Mutating a nanobody against a Cupriavidus PIN domain nuclease

The target was the PIN domain nuclease of a toxin-antitoxin system from Cupriavidus.

Target sequence: MKLLLDTHIALWAAKGSANLPSAAAALIGDASNEIYVSVISLWEIGVKASNGKLDVTATQASTVFDICGYRTLDINRFHIRTLDGLAMCPGHKDPFDRMLVAQALTEGMTLVTADAKMTAYRPTTRVV

Starting nanobody, numbered sequentially rather than by an antibody scheme: EVQLVESGGGLVQAGGSLRLSCVASGITFSLGPMAWYRQPPGNERDWVATIYRERTGNADSVKGRFTVSRDNAKNTLYLQMNSLEPEDTATYYCWDFLDGIWGQGTLVTVSS

In silico complex, binder last:
């Protein structure tokens, strides 16, 4: 499968954090799966780092994702077109998460997330 | 709680070699990615090399000349630097991704 990791999953996986759910670890560790991290997640990391919410920069995270063997997913205008048609999830308005869903839908990927609110976008999302 | 201390810097002639060490306090040292960065005088910090488990990656500018390695029993990260060039002159920093911490840095000066 082609798996797109949300920002928290990607950081937890790359850190070797105990916070990574075992279901996500199993998916990411399966050699038959292709693991992607979006430039949207790198942007979110950069925003949070500039606000003091994260201890790592987007560039630092990107070098680690590359070493982990995660592929980088760029943004393009077809992802934006998909976003225009994406239904609003009640109680979930995070622009980063909405763009990740749009990218996963456009590219035929499964978005791996720990956010239970993302069940609204199944089967595109896999809530772990 | 994790502290990183770099050592092994100094003055070396072009074409020479140095080995940098970074000693970590903490058992969790072996769990996450670690890296070397460098800051040339008057410039920003640049990525040099990263190690995570059995995988390594190097910046193109040092590929084939620098080798990152680790000794988990000693909680130590190494950077073997060969065929040194004057443009390798910088303060070299150790970085731990798990805790997001930096070492103090060790100065490497490569003379022509």
């Amino acid at each position: 499968m082609k798996l797109l990791l949300d920002t928290h999953i990607a950081l937890w996986a790359a850190k070797g954090s105990a916070n990574l759910p075992s279901a996500a670890a199993a998916l990411i560790g399966d050699a038959s799966n292709e693991i992607y991290v979006s430039v949207i997640s790198l942007w979110e990391i950069g925003v949070k780092a500039s606000n003091g919410k994260l201890d790592v920069t987007a560039t630092q995270a990107s070098t680690v994702f590359d070493i982990c063997g995660y592929r980088t997913l760029d943004i393009n205008r077809f992802h934006i077109r998909t976003l225009d048609g994406l239904a609003m999830c009640p109680g979930h308005k995070d622009p980063f998460d909405r763009m990740l869903v749009a990218q996963a839908l456009t590219e035929g990927m499964t978005l791996v997330t720990a956010d239970a609110k993302m069940t609204a976008y199944r089967p595109t999302t896999r809530v772990v | 709680e994790v502290q990183l201390v770099e050592s092994g810097g100094g003055l070396v002639q072009a074409g020479g070699s140095l080995r940098l060490s970074c000693v970590a306090s903490g058992i969790t040292f072996s769990l996450g990615p670690m890296a070397w960065y460098r800051q040339p005088p008057g410039n920003e910090r640049d990525w040099v090399a990263t190690i995570y488990r059995e995988r390594t990656g190097n910046a193109d500018s040092v590929k084939g000349r620098f080798t990152v390695s680790r000794d988990n029993a000693k909680n130590t990260l190494y950077l073997q630097m060969n065929s040194l060039e004057p443009e390798d002159t910088a303060t070299y920093y150790c970085w731990d991704f798990l805790d997001g911490i930096w070492g103090q840095g060790t100065l490497v000066t490569v003379s022509s």

Every structure and every effect on binding described here came from computation, and none was measured in an experiment.

Trial 1. Y52Q and R55Q in CDR2, together with D99T in CDR3, were predicted to be very harmful. In the starting design, the binder's Tyr52 lay against target Cys68, while its Arg55 rested on target Ile67 and hydrogen-bonded to the backbone of Ile67 and Cys68. Binder Asp99 only grazed target Asp55. The variant could not be placed reliably on the target. Losing the CDR2 contacts was a plausible cause, but no single mutation could be blamed. The starting design remained the incumbent.

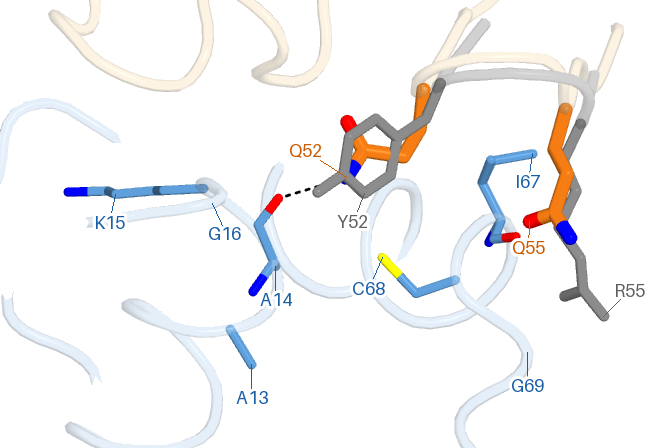
Y52Q and R55Q near target Ala14, Lys15, Ile67 and Cys68, with old side chains gray, new ones orange and target residues blue. These views use one predicted model apiece and draw its polar contacts as dashes; a bond that most other predictions lack is treated as absent in the text.

Trial 2. G100A, in CDR3, ranked lower than the incumbent and was dropped. The binder's Gly100 had made only glancing contact with Asp55, in a target loop. Alanine adds a methyl group and restricts the backbone, but without a dependable model of the complex, the contacts did not explain the loss.

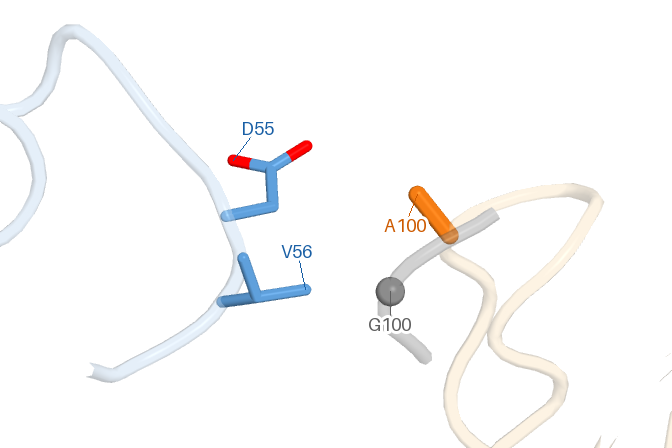
G100A beside target Asp55 and Val56.

Trial 3. With L98S in CDR3, the nanobody was predicted to bind better, and this variant became the incumbent. Leu98 had leaned on target Lys15, whereas serine hydrogen-bonded to that residue's backbone. Elsewhere, binder Tyr52 gained contact with target Ile67, and binder Pro33 lost contact with target Ala14. Either the new bond or simply the smaller side chain could have accounted for the gain.

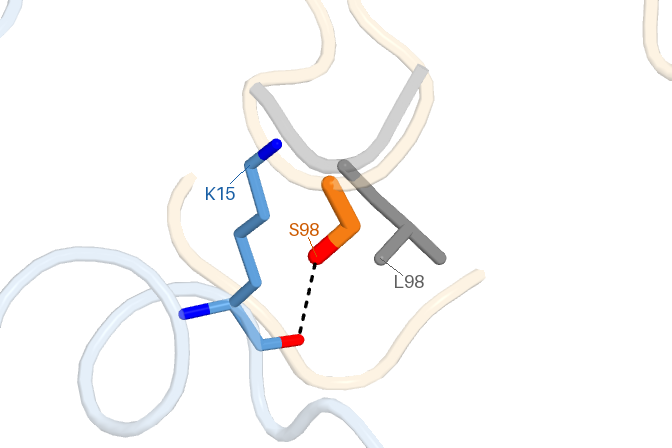
L98S beside target Lys15.

Trial 4. T50W, in CDR2, was expected to hurt badly and was discarded. The binder's compact Thr50 had sat against Ile67 on a target helix, and the tryptophan variant had no trustworthy binding position. A likely reading was that the space over Ile67 could not hold a large, rigid indole ring.

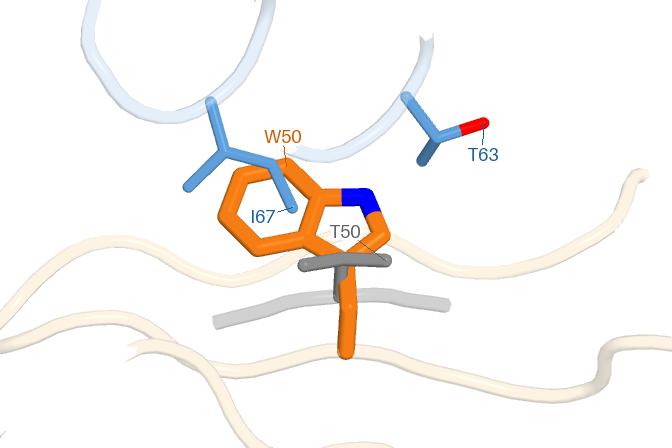
T50W near target Thr63 and Ile67.

Trial 5. The combination of P33Y, Y52W, R55Y and F97Q ranked far lower than the incumbent. Binder Pro33, in CDR1, had touched target Val64, while Tyr52 and Arg55 had held target Ile67 and Cys68. Phe97, in CDR3, had covered target Ala14, Lys15, Val56 and Val64. Polar glutamine seemed a poor match for that mostly nonpolar patch, but all three CDRs had changed and the modelled placement was uncertain, so the cause stayed open.

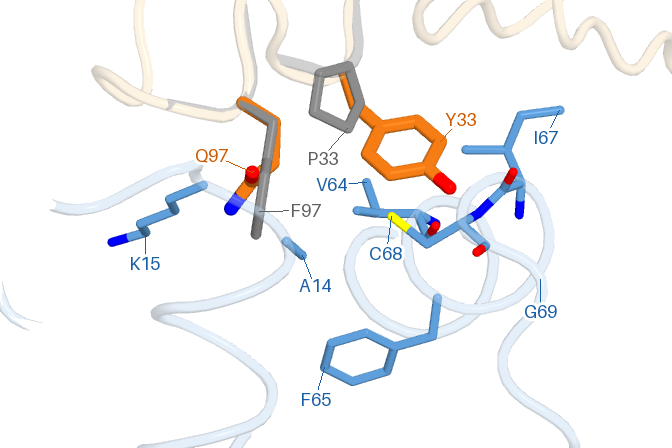
F97Q and P33Y, with the variant laid onto the earlier design's pose, near target Ala14, Lys15, Val64 and Ile67.

Trial 6. S98Y was predicted to be deleterious, so serine stayed. Tyrosine lay against target Lys15, as the original leucine had, and gave up the hydrogen bond to its backbone. The contact between binder Tyr52 and target Ile67 also disappeared. Both bulky residues had now fared worse than serine, suggesting that a large side chain against Lys15 cost more than it returned.

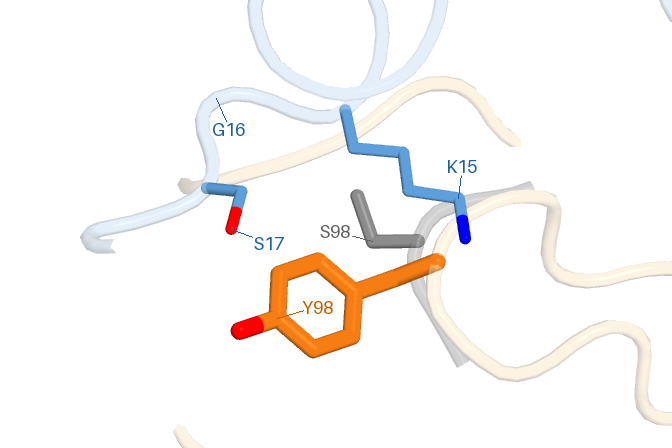
S98Y beside target Lys15, Gly16 and Ser17.

Trial 7. A variant carrying T56F, G57L, W95A and F97I was predicted to bind far worse and was set aside. In CDR2, Thr56 and Gly57 had only brushed target Ile67. In CDR3, Trp95 had lain across target Val56, Gln60 and Val64, sharing both valines with Phe97. No reliable complex emerged. Removing both aromatic rings probably hollowed out the nonpolar centre of the interface, although the CDR2 mutations could have contributed.

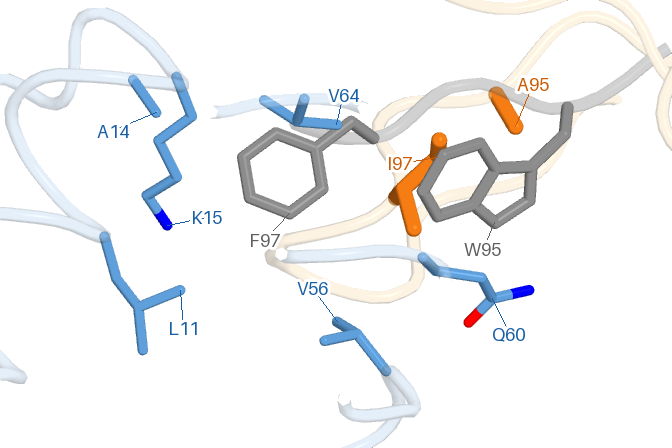
F97I and W95A near target Ala14, Lys15, Val56, Gln60 and Val64.

Trial 8. R55F, G57S, F97W and S98T were together predicted to be very harmful, and none was kept. They replaced the binder's Arg55 and Ser98, which had hydrogen-bonded to the target backbone at Cys68 and Lys15 respectively. They also enlarged the ring facing target Val56 and Val64 and added a small polar group near target Ile67. The variant's position was too uncertain to show which change mattered.

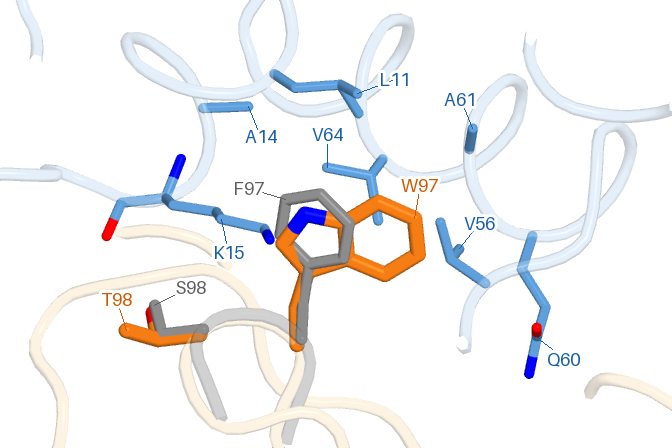
F97W and S98T, with the variant laid onto the earlier design's pose, near target Ala14, Lys15, Val56 and Val64.

Trial 9. R55M alone ranked lower, leaving the incumbent unchanged. Methionine rested on target Ile67 and Cys68, but its side chain could not donate the hydrogen bond that arginine had made to the Cys68 backbone. Binder Pro33 gained contact with target Ala14 and Lys15, and binder Tyr52 traded target Ile67 for Ala14. The added packing apparently did not make up for arginine's polar tip.

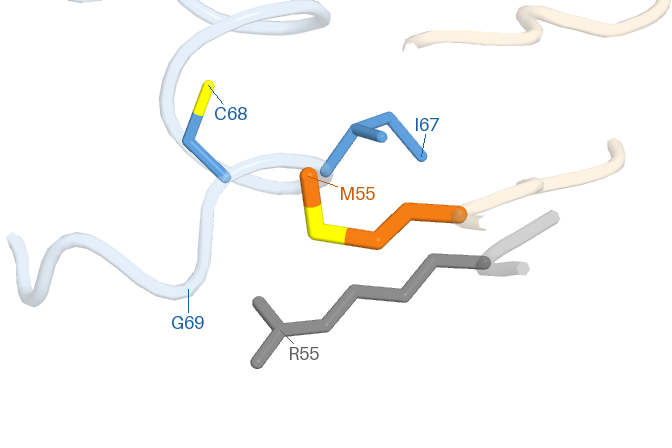
R55M beside target Ile67, Cys68 and Gly69.

Trial 10. G57L, D99E and G100S were jointly predicted to be beneficial, and all were carried into the new incumbent. Where glycine had hardly reached the target, Leu57 settled against target Asp66 and Ile67. Binder Ser100 formed a hydrogen bond to target Asp55, while position 99 had no steady contact before or after. Extra nonpolar cover on the helix and a hydroxyl paired with an aspartate were both reasonable sources of the gain, but the trial did not separate them.

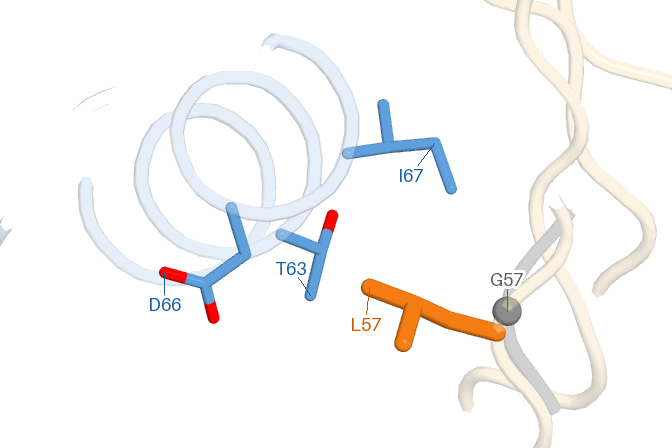
G57L near target Thr63, Asp66 and Ile67.

Trial 11. Y52R, F97W, S98N and S100K gave a variant that ranked far lower and was dropped. Binder Arg52 kept contact with target Ile67 and Cys68 and added hydrogen bonds to the backbone of Ala13 and Ala14. Binder Trp97 additionally reached target Ala61, and Asn98 pressed on target Lys15 while keeping the backbone bond. However, binder Lys100 touched target Asp55 without serine's hydrogen bond, and binder Pro33 lost target Ile67. Crowding by larger side chains was one possible cause; new contacts alone were a poor guide to the outcome.

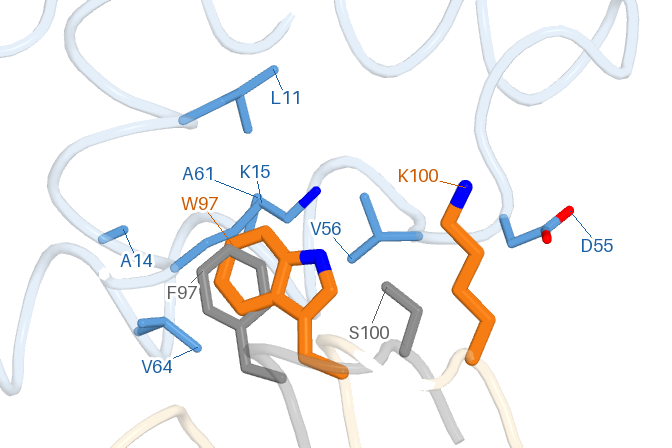
F97W and S100K near target Lys15, Asp55, Val56, Ala61 and Val64.

Trial 12. M34I, in CDR1, was predicted to be neutral, and the incumbent kept methionine. Neither residue made steady contact with the target, which was probably why exchanging one hydrophobic side chain for another mattered so little.

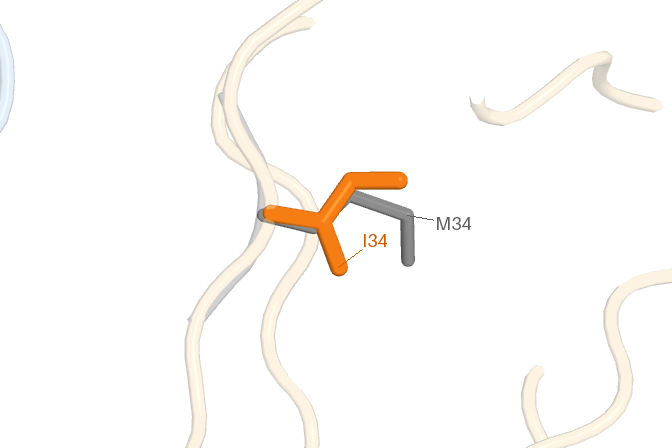
M34I, with no target residue close enough to be drawn.

Trial 13. Made together, R55F, T56K and S98N were expected to hurt greatly and were not adopted. In this incumbent, binder Arg55 was modelled only as resting on target Ile67, and phenylalanine did the same. Binder Lys56 skimmed Ile67 just as threonine had. Asn98 retained the bond to the backbone of target Lys15 and added packing there. These nearly unchanged contacts did not explain so large a loss.

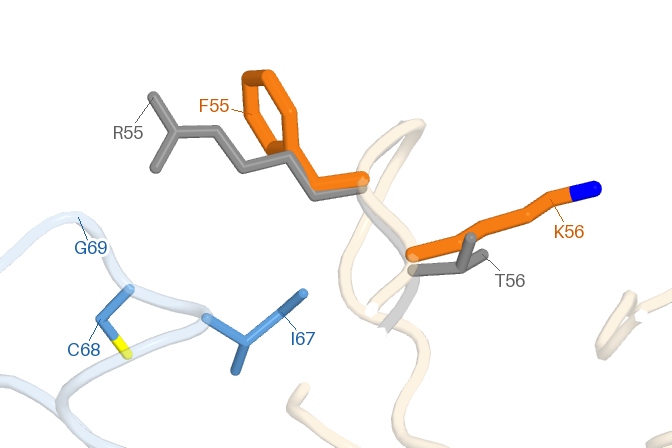
R55F and T56K near target Ile67, Cys68 and Gly69.

Trial 14. With L57Y, the nanobody was predicted to bind far worse, so leucine stayed. Tyrosine met the same target residues, Asp66 and Ile67, but binder Pro33 lost its contact with Ile67. The longer, flat ring may have fitted this part of the helix less well than branched leucine and shifted how the neighbouring loops sat.

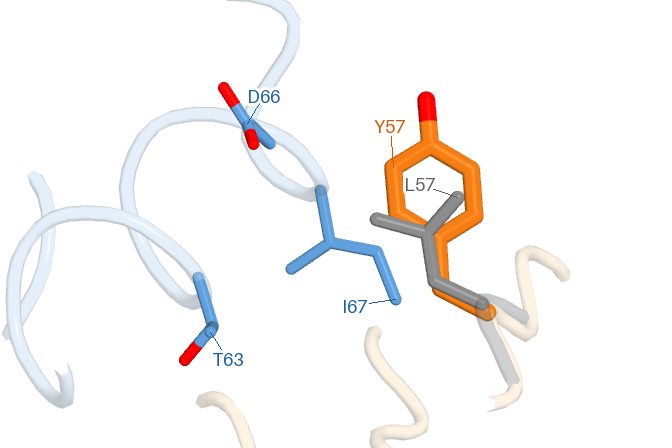
L57Y near target Thr63, Asp66 and Ile67.

Trial 15. S98A was predicted to be harmless but no improvement, and the incumbent retained serine. Alanine lost the hydrogen bond to the backbone of target Lys15 and scarcely touched that residue. This clarified trial 3: since the hydroxyl could go at no apparent cost, serine's advantage over leucine and tyrosine more likely lay in its small size.

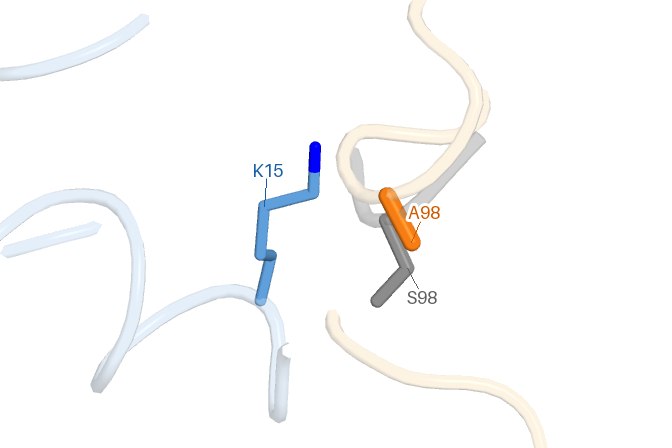
S98A beside target Lys15.

Trial 16. The combination of G32Y, P33I, Y52W and N58Y ranked higher and became the incumbent. Binder Ile33 kept proline's contacts with target Val64 and Ile67 and also reached Ala14. Binder Trp52 covered target Ile67 and Cys68 with a broader ring, while binder positions 32 and 58 made no steady contact before or after. In CDR3, Ser98 lost its bond to target Lys15, and the Ser100 bond moved to the backbone of target Asp55. Fuller hydrophobic packing at positions 33 and 52 was a plausible explanation, though no mutation was tested alone.

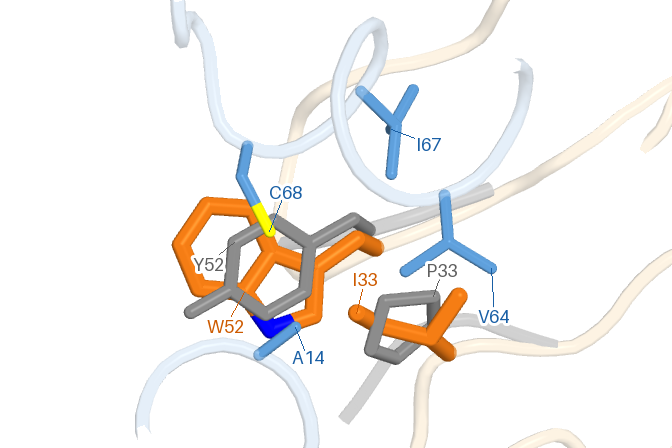
P33I and Y52W near target Ala14, Val64, Ile67 and Cys68.

Trial 17. F97I was predicted to be strongly deleterious and was rejected. Isoleucine still touched target Lys15, Val56 and Val64 but no longer reached Ala14, and a contact gained between framework Tyr37 and target Gln60 did not compensate. Because both side chains are hydrophobic, the loss pointed to the reach and flat shape of the phenyl ring.

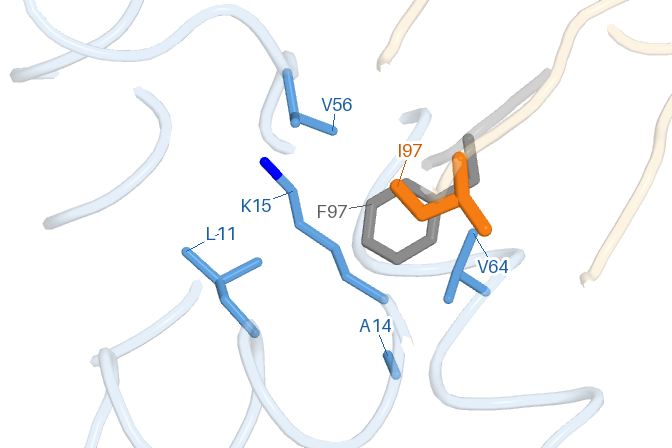
F97I near target Leu11, Ala14, Lys15, Val56 and Val64.

The best design overall was the incumbent from trial 16, carrying G32Y, P33I, Y52W, G57L, N58Y, L98S, D99E and G100S. It ranked far higher than the starting nanobody, and its interface was predicted with moderate confidence.

Final sequence: EVQLVESGGGLVQAGGSLRLSCVASGITFSLYIMAWYRQPPGNERDWVATIWRERTLYADSVKGRFTVSRDNAKNTLYLQMNSLEPEDTATYYCWDFSESIWGQGTLVTVSS

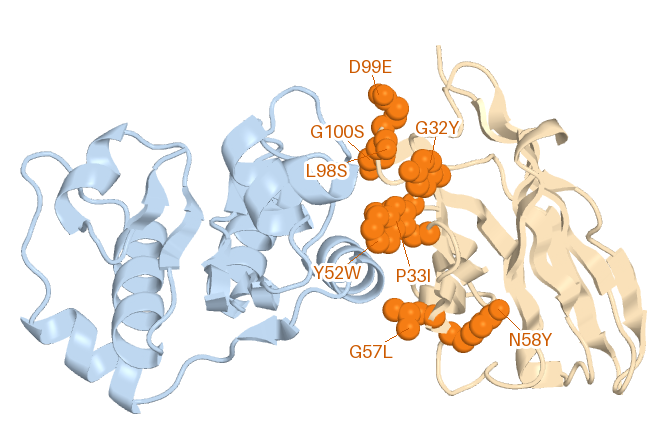
The whole final complex, with the target pale blue, the binder pale orange and side chains that differ from the start as orange spheres.

The predictions favored a binder that covered the target's nonpolar surface at Ala14, Val56, Val64, Ile67 and Cys68 with closely fitted side chains. In CDR3, Trp95 and Phe97 carried that packing. The case for phenylalanine rested on a single mutation, whereas Trp95 was only changed alongside others. Around target Ile67, single mutations supported a compact Thr50, an Arg55 able to hydrogen-bond to the target backbone, and an aliphatic Leu57. Framework Trp47 touched target Thr63 but was never varied.

The predictions also favored a small residue, serine or alanine, at binder position 98. Hydrophobic Ile33, aromatic Trp52 and a Ser100 bonded to target Asp55 were favored only as parts of combinations. The changes to avoid, on the same computed evidence, were tryptophan at binder position 50, methionine at 55, tyrosine at 57, isoleucine at 97, bulky residues at 98 and alanine at 100. More broadly, every variant that replaced the binder's Arg55 or Phe97 was predicted to bind worse.